Nanobody design against a P-II family nitrogen regulator

The starting design is a 118-residue nanobody modelled against a mostly helical surface of its target, a P-II family nitrogen regulator.

Target sequence: MTTQKIEAIIRVSALELVEEALKNAGVSGLTISRVRGYGAYRNYFRDDWTHRYARLEIFTSRAREIADLIVDSAHTGQAGDGIVAIEPVDEVIRIKTRDGFQSGED

Starting design: QVQLVESGGGLVQPGGSLRLSCAASGFTFSDFMMIWVRQAPGKGPEWIAYILRSGSILRDDSTKGRFTISRDNAKNTLYLQMTSLKPEDTALYYCARPNTEEPNTLYRGPGTQVTVSS

Predicted starting complex, target first:
């Protein structure tokens, strides 16, 4: 299995459910940062504080499965739901062991 | 309106099997991932298994592979096949889906009781 990177931008209002889903799927290597963002029109985000975003980064050999989980967990059907991207990576190195890793080896 | 109704629970001896069903209505069933959750007395809710819109099942180590989730989109029904039941599996089991109206929450059914005792 090849390790890939998932990068997701989701609403902060969906973050708790997405985190719970990822935890229950056995995803332990999750990085979260808070960000601001919007689409082409300010009205899609309805210029209020409840439409803030989180960026999630995950390195995993189960990229399609985990990306689909994020989509299904964060979906509302309204503009501004966010995006999920799956990216190839050349190599992932665990600093503790100083060697490569697979998602299931955490 | 979203409705989820579970059935198939009951009293069973250790080592036994049960098949739980969840009948869904009021929404397009095939558009959502579905989740089985259980809650034992005095404990918080525990996600048992979930199945994505695609039919993909995410691994569920909490039951050591004894429980299998499935869905039949033509019948709007979610299933949980439970085998090798143990007393610690005694709980209220309910199905759920993400709540698109109030993110971070779930629509859930009233649940079906599973009691495993000798």
């Amino acid at each position: 299995m090849t390790t890939q990177k998932i990068e997701a931008i989701i609403r902060v209002s969906a973050l708790e459910l997405v985190e719970e889903a990822l935890k229950n799927a056995g995803v332990s290597g999750l990085t979260i940062s808070r960000v601001r963002g919007y689409g082409a029109y300010r009205n899609y985000f309805r210029d209020d504080w409840t439409h803030r975003y989180a960026r999630l980064e995950i390195f995993t050999s189960r990229a399609r499965e985990i990306a689909d989980l994020i989509v299904d967990s964060a979906h509302t059907g309204q503009a501004g739901d966010g995006i999920v991207a799956i990216e190839p990576v050349d190599e992932v190195i665990r600093i503790k062991t100083r060697d490569g890793f697979q998602s299931g080896e955490d | 309106q979203v409705q989820l109704v579970e059935s198939g629970g009951g009293l069973v001896q250790p080592g036994g099997s049960l098949r739980l069903s969840c009948a869904a209505s009021g929404f397009t069933f095939s558009d959502f991932m579905m989740i089985w959750v259980r809650q034992a007395p005095g404990k918080g809710p525990e996600w048992i298994a979930y199945i994505l819109r695609s039919g993909s099942i995410l691994r569920d180590d909490s039951t050591k592979g004894r429980f299998t989730i499935s869905r039949d989109n033509a019948k709007n029904t979610l299933y949980l096949q439970m085998t090798s039941l143990k007393p610690e599996d005694t709980a209220l089991y309910y199905c759920a889906r993400p709540n698109t109206e109030e993110p971070n929450t779930l629509y859930r059914g009233p649940g079906t009781q599973v009691t495993v005792s000798s």

Numbering is sequential along each chain, with no antibody scheme applied. All structures and binding changes here are computational predictions, not experimental observations.

The binder's CDR3 lies near the start of a target helix, where binder N104 hydrogen-bonds to the backbone of target S13, L15, E16 and L17. Binder P98, L106 and framework W47 gather around target L17. From CDR1 and CDR2, M33, Y50, L52 and L58 meet target L69, while binder R53 forms a salt bridge with target D72. Each candidate is built on the template, meaning the best design so far.

1. The predicted effect of L58F/T100E is to weaken binding. In the template, L58 rests against target E65 and L69, and T100 against target H75 and T76. The candidate has no reliable placement, so the contacts cannot say whether the bulkier ring or the added negative charge is responsible. Neither change is kept.

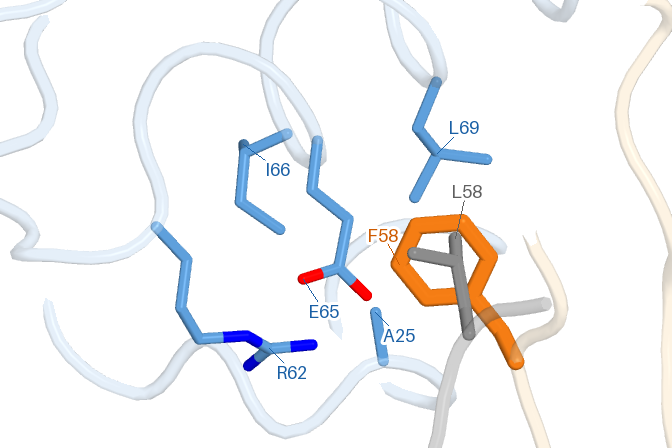
L58F near target A25, R62, E65, I66 and L69, with the old side chain gray, the new one orange and target residues blue. These views use one predicted model apiece and draw its polar contacts as dashes; the text goes by what most predictions agree on, which may be fewer bonds.

2. In the model, M33S/R53L performs far worse than the template and is dropped. M33 lies against target L69, D72 and S73, and R53 holds target D72 by a salt bridge and a backbone hydrogen bond. The new pose is uncertain, but serine's short reach and leucine's lack of charge could both loosen this patch.

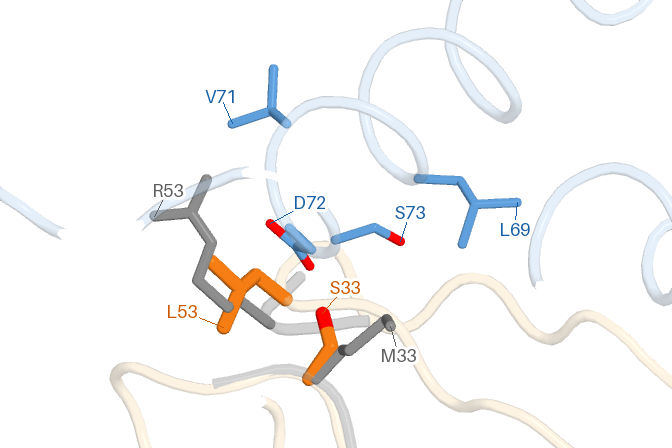
M33S/R53L overlaid on the earlier pose, with target L69, V71, D72 and S73.

3. For L52P/R53G, we expect much weaker binding, and the template stays. L52 ordinarily contacts target D68, L69 and D72, beside the salt bridge. No convincing complex emerges. Glycine cannot pair with an aspartate, and a rigid proline next to a flexible glycine may reshape CDR2.

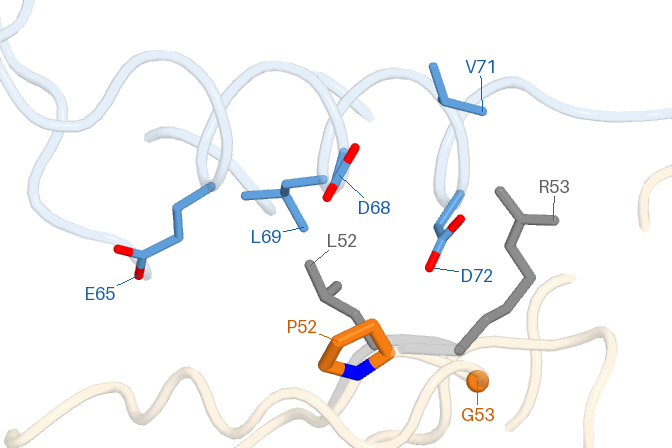
L52P/R53G overlaid on the earlier pose, with target D68, L69 and D72.

4. Following Y50H/R53Y/T100Y, the nanobody is predicted to bind far less tightly, and the changes are discarded. The model cannot settle on a placement. The candidate gives up both the charge facing target D72 and the tyrosine that hydrogen-bonds to the backbone of target A21 and A25, while adding bulk near target H75. These effects cannot be separated.

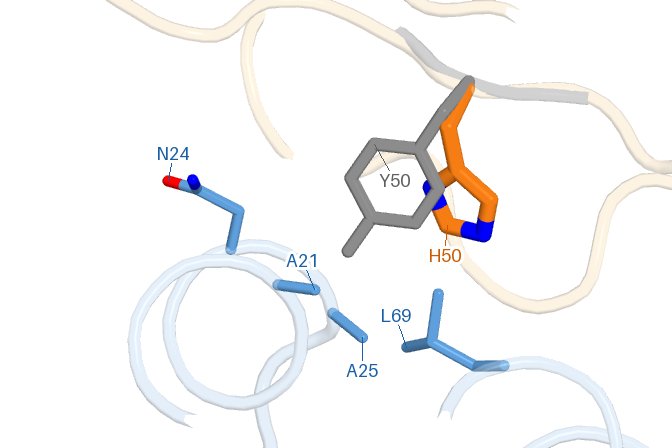
Y50H overlaid on the earlier pose, with target A21, N24, A25 and L69.

5. What T100R/P103L does to predicted binding is strengthen it. R100 keeps threonine's contacts with target H75 and T76 and adds a hydrogen bond to the H75 backbone. Where proline meets only target S13, L103 also reaches A14 and T76. Longer side chains seem to cover this edge better, though either change could supply the gain. This candidate becomes the template.

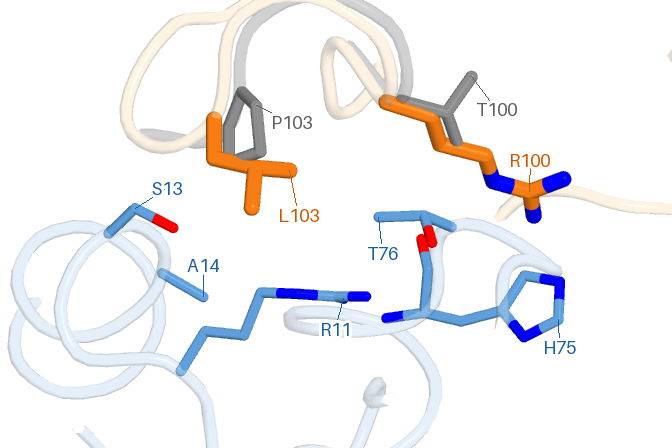
T100R/P103L with target R11, S13, A14, H75 and T76.

6. Against the target, Y50T/L52R is computed to perform far worse than the template, which stands. Both original residues touch target L69, and their replacements cannot be positioned with confidence. Arginine might seem suited to the target's acidic D68 and D72, but trading leucine for a long, charged side chain may spoil the nonpolar packing. Threonine's share is unknown.

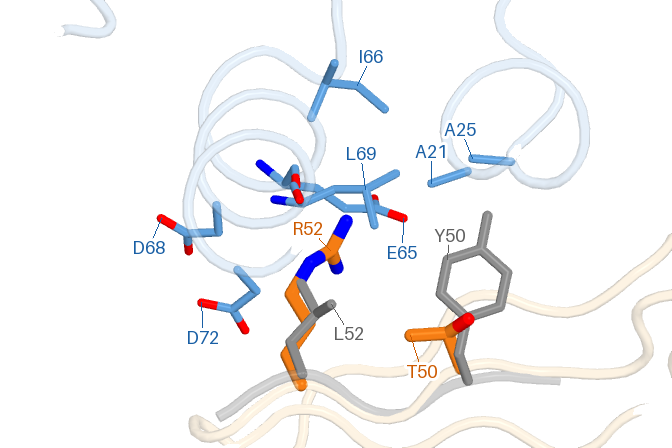
Y50T/L52R overlaid on the earlier pose, with target A21, A25, D68, L69 and D72.

7. For M33N/I57R, expected binding is much weaker than the template's, so neither change carries forward. I57 only grazes target E65, whereas M33 sits against target L69, D72 and S73. Putting a short polar amide in place of methionine is a plausible cause, but there is no dependable pose to check it against.

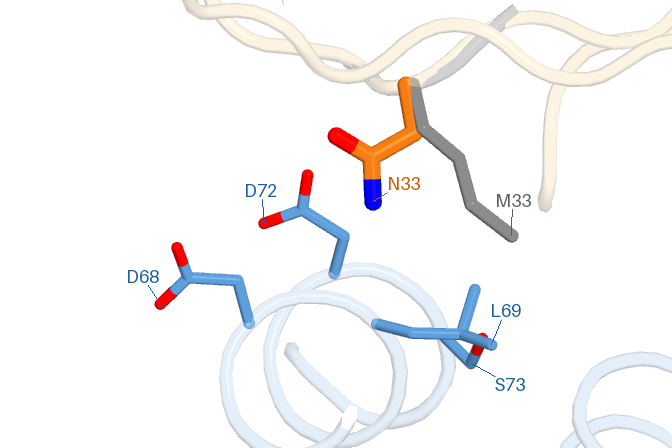
M33N overlaid on the earlier pose, with target D68, L69, D72 and S73.

8. After L52I/R100G/N104W, the modelled nanobody binds far less tightly and is set aside. Its placement is unresolved. Tryptophan probably cannot reproduce the hydrogen bonds that the compact N104 makes to the target backbone. Glycine also removes the side chain lying along target H75 and T76, and isoleucine shifts the branching beside target L69.

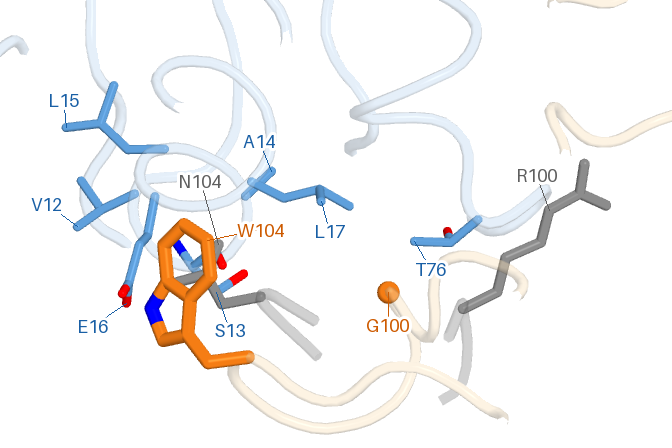
R100G/N104W with target V12 through L17 and T76.

9. M33H/R100Q/N104V sharply weakens predicted binding, leaving the template in place. The changes fall on residues that contact target D72, H75 and E16 respectively, and no trustworthy arrangement results. Valine has no side-chain hydrogen-bonding groups, so loss of the binder's N104 amide is again a suspect, though again not isolated.

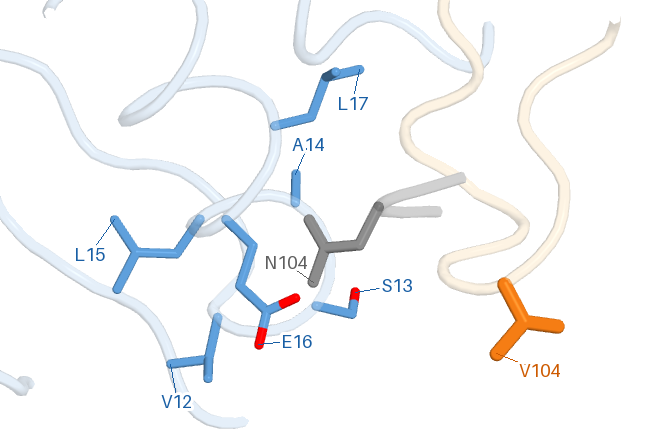
N104V overlaid on the earlier pose, with target V12 through L17.

10. In the prediction, Y50V/L58N/R59N performs on par with the template. V50 loses tyrosine's hydrogen bonds and only brushes target N24 and L69. N58 leaves target L69 but touches A25 and hydrogen-bonds to E65, while position 59 stays marginal. Binder W47 gains a backbone hydrogen bond to target N24. New polar contacts may offset the lost ones, and the template is unchanged.

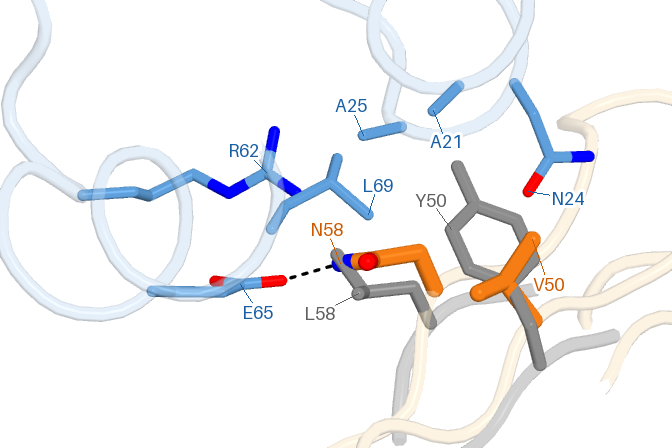
Y50V/L58N with target A21, N24, A25, R62, E65 and L69.

11. For P98N/R100Q, we expect far weaker binding, and the pair is dropped. Q100 preserves arginine's contacts with target H75 and T76, though not its charge. N98 merely skims target L17, where proline sits snugly. Elsewhere, binder Y50 gains packing with target A21 and binder L58 loses target L69. The loss of proline's nonpolar, loop-stiffening ring looks the likelier cause.

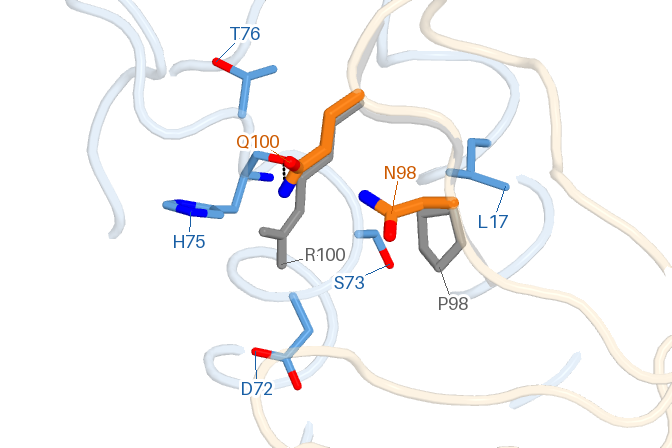
P98N/R100Q with target L17, D72, S73, H75 and T76.

12. Following Y50F/R100T/L103Y, the nanobody is predicted to bind less tightly, so the template holds. F50 still lies against the target but lacks the hydroxyl for bonding to its backbone. T100 loses target H75, and Y103 keeps target S13 without reaching A14 or T76. Any of these losses could contribute.

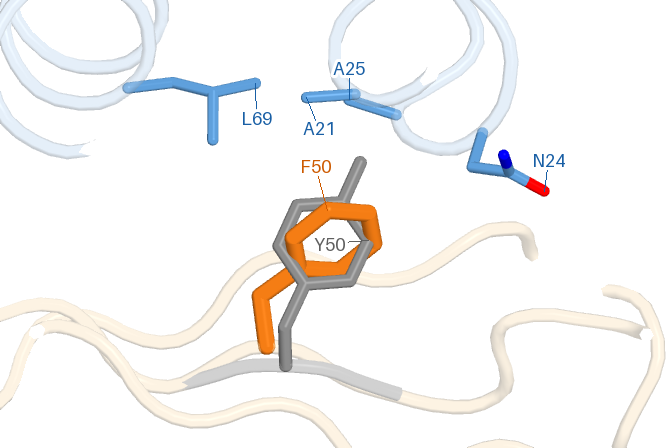
Y50F with target A21, N24, A25 and L69.

13. The computed effect of F29I/L58M/E101K is to strengthen binding. Positions 29 and 101 make no lasting target contact before or after. M58 meets target N24 instead of E65 and L69, and binder Y50 loses its packing with target N24 and its hydrogen bonds to the target backbone. The contacts do not explain the gain. All three changes enter the template.

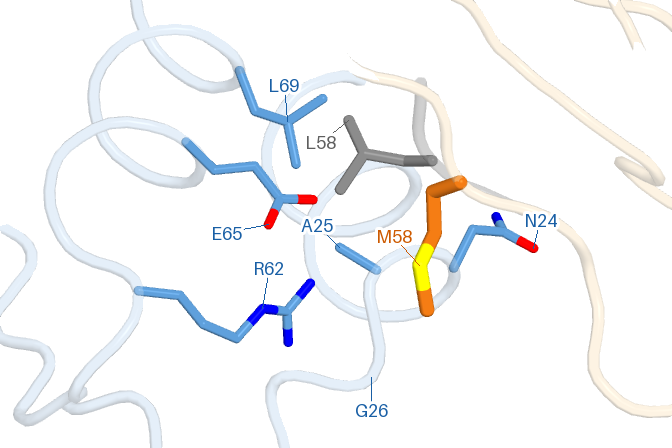
L58M with target N24, A25, G26, R62, E65 and L69.

14. As modelled, D31K/L103G performs worse than the template and is not kept. Position 31 has no stable contact with either side chain. L103 covers target S13, A14 and T76, whereas glycine makes only glancing contacts nearby. Lost leucine packing is the simplest reading, although the charge reversal may matter too.

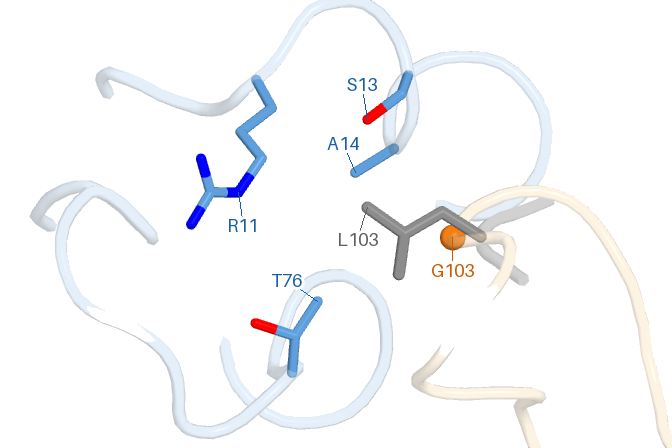
L103G with target R11, S13, A14 and T76.

15. For R53P/L103G, expected binding is far weaker, and the template is retained. G103 scarcely reaches target S13. P53 still touches target D72, but without the salt bridge or backbone hydrogen bond, consistent with proline having neither a charge nor a backbone NH. The drop exceeds that of candidate 14, which shares L103G, suggesting that binder R53 matters considerably.

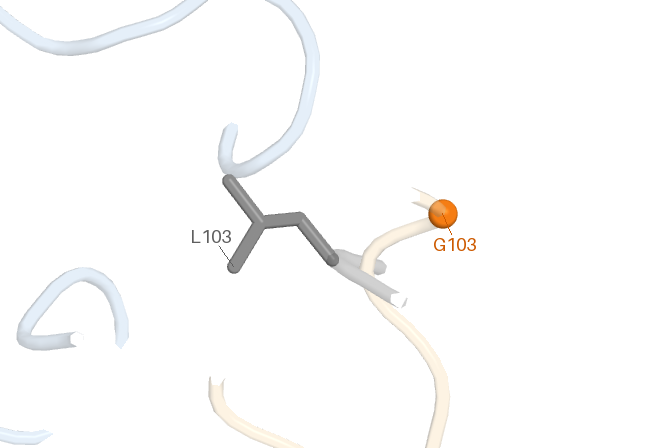
L103G with the old binder overlaid on the new pose and no target residue close enough to draw.

16. Following F32Y/I57T, the nanobody is predicted to bind more tightly, and this becomes the template. Position 32 has no persistent target contact either way, and T57 gains only a faint touch on target E65. Both changes add a hydroxyl, which may suit the interface's periphery, but the contacts offer little explanation.

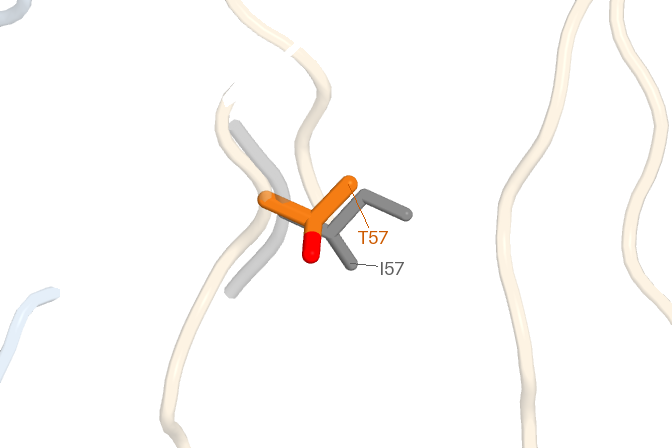
I57T, with no target residue close enough to draw.

The best design overall is candidate 16, carrying F29I/F32Y/I57T/L58M/T100R/E101K/P103L. Its interface is confidently modelled, and its predicted binding is far stronger than the starting design's.

Final design: QVQLVESGGGLVQPGGSLRLSCAASGFTISDYMMIWVRQAPGKGPEWIAYILRSGSTMRDDSTKGRFTISRDNAKNTLYLQMTSLKPEDTALYYCARPNRKELNTLYRGPGTQVTVSS

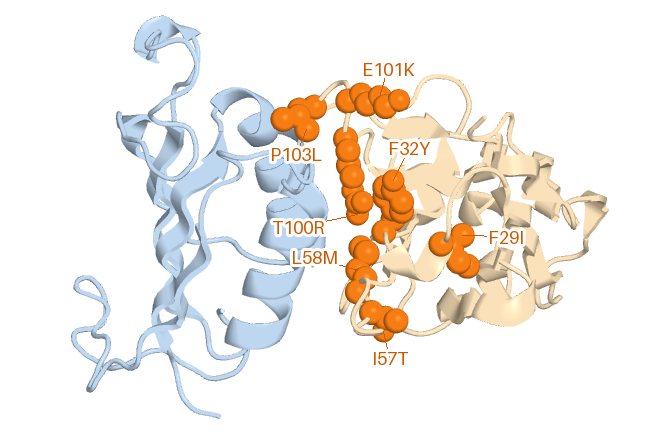
The whole final complex, with the target pale blue, the binder pale orange and side chains that differ from the start as orange spheres.

The predictions favor a binder with two polar anchors: a positive R53 paired with target D72, and the small amide of N104 against the target backbone at S13 and L15 to L17. Around them they favor nonpolar packing, with binder W47, P98 and L106 on target L17, binder L52 on target D68 and L69, and binder M33 on target D72 and S73. At the CDR3 edge they favor reach, with R100 along target H75 and T76, and L103 across target S13, A14 and T76.

Binder positions 50 and 58 appear more adaptable. Y50 ends up hydrogen-bonded to target E65 and M58 rests on target N24, yet valine and asparagine are tolerated there alongside R59N. The predictions argue against replacing the binder's M33, L52, R53, P98 or N104 with the residues tried, or trimming L103 to glycine. Because every candidate combines changes, each of these single-position preferences remains an inference.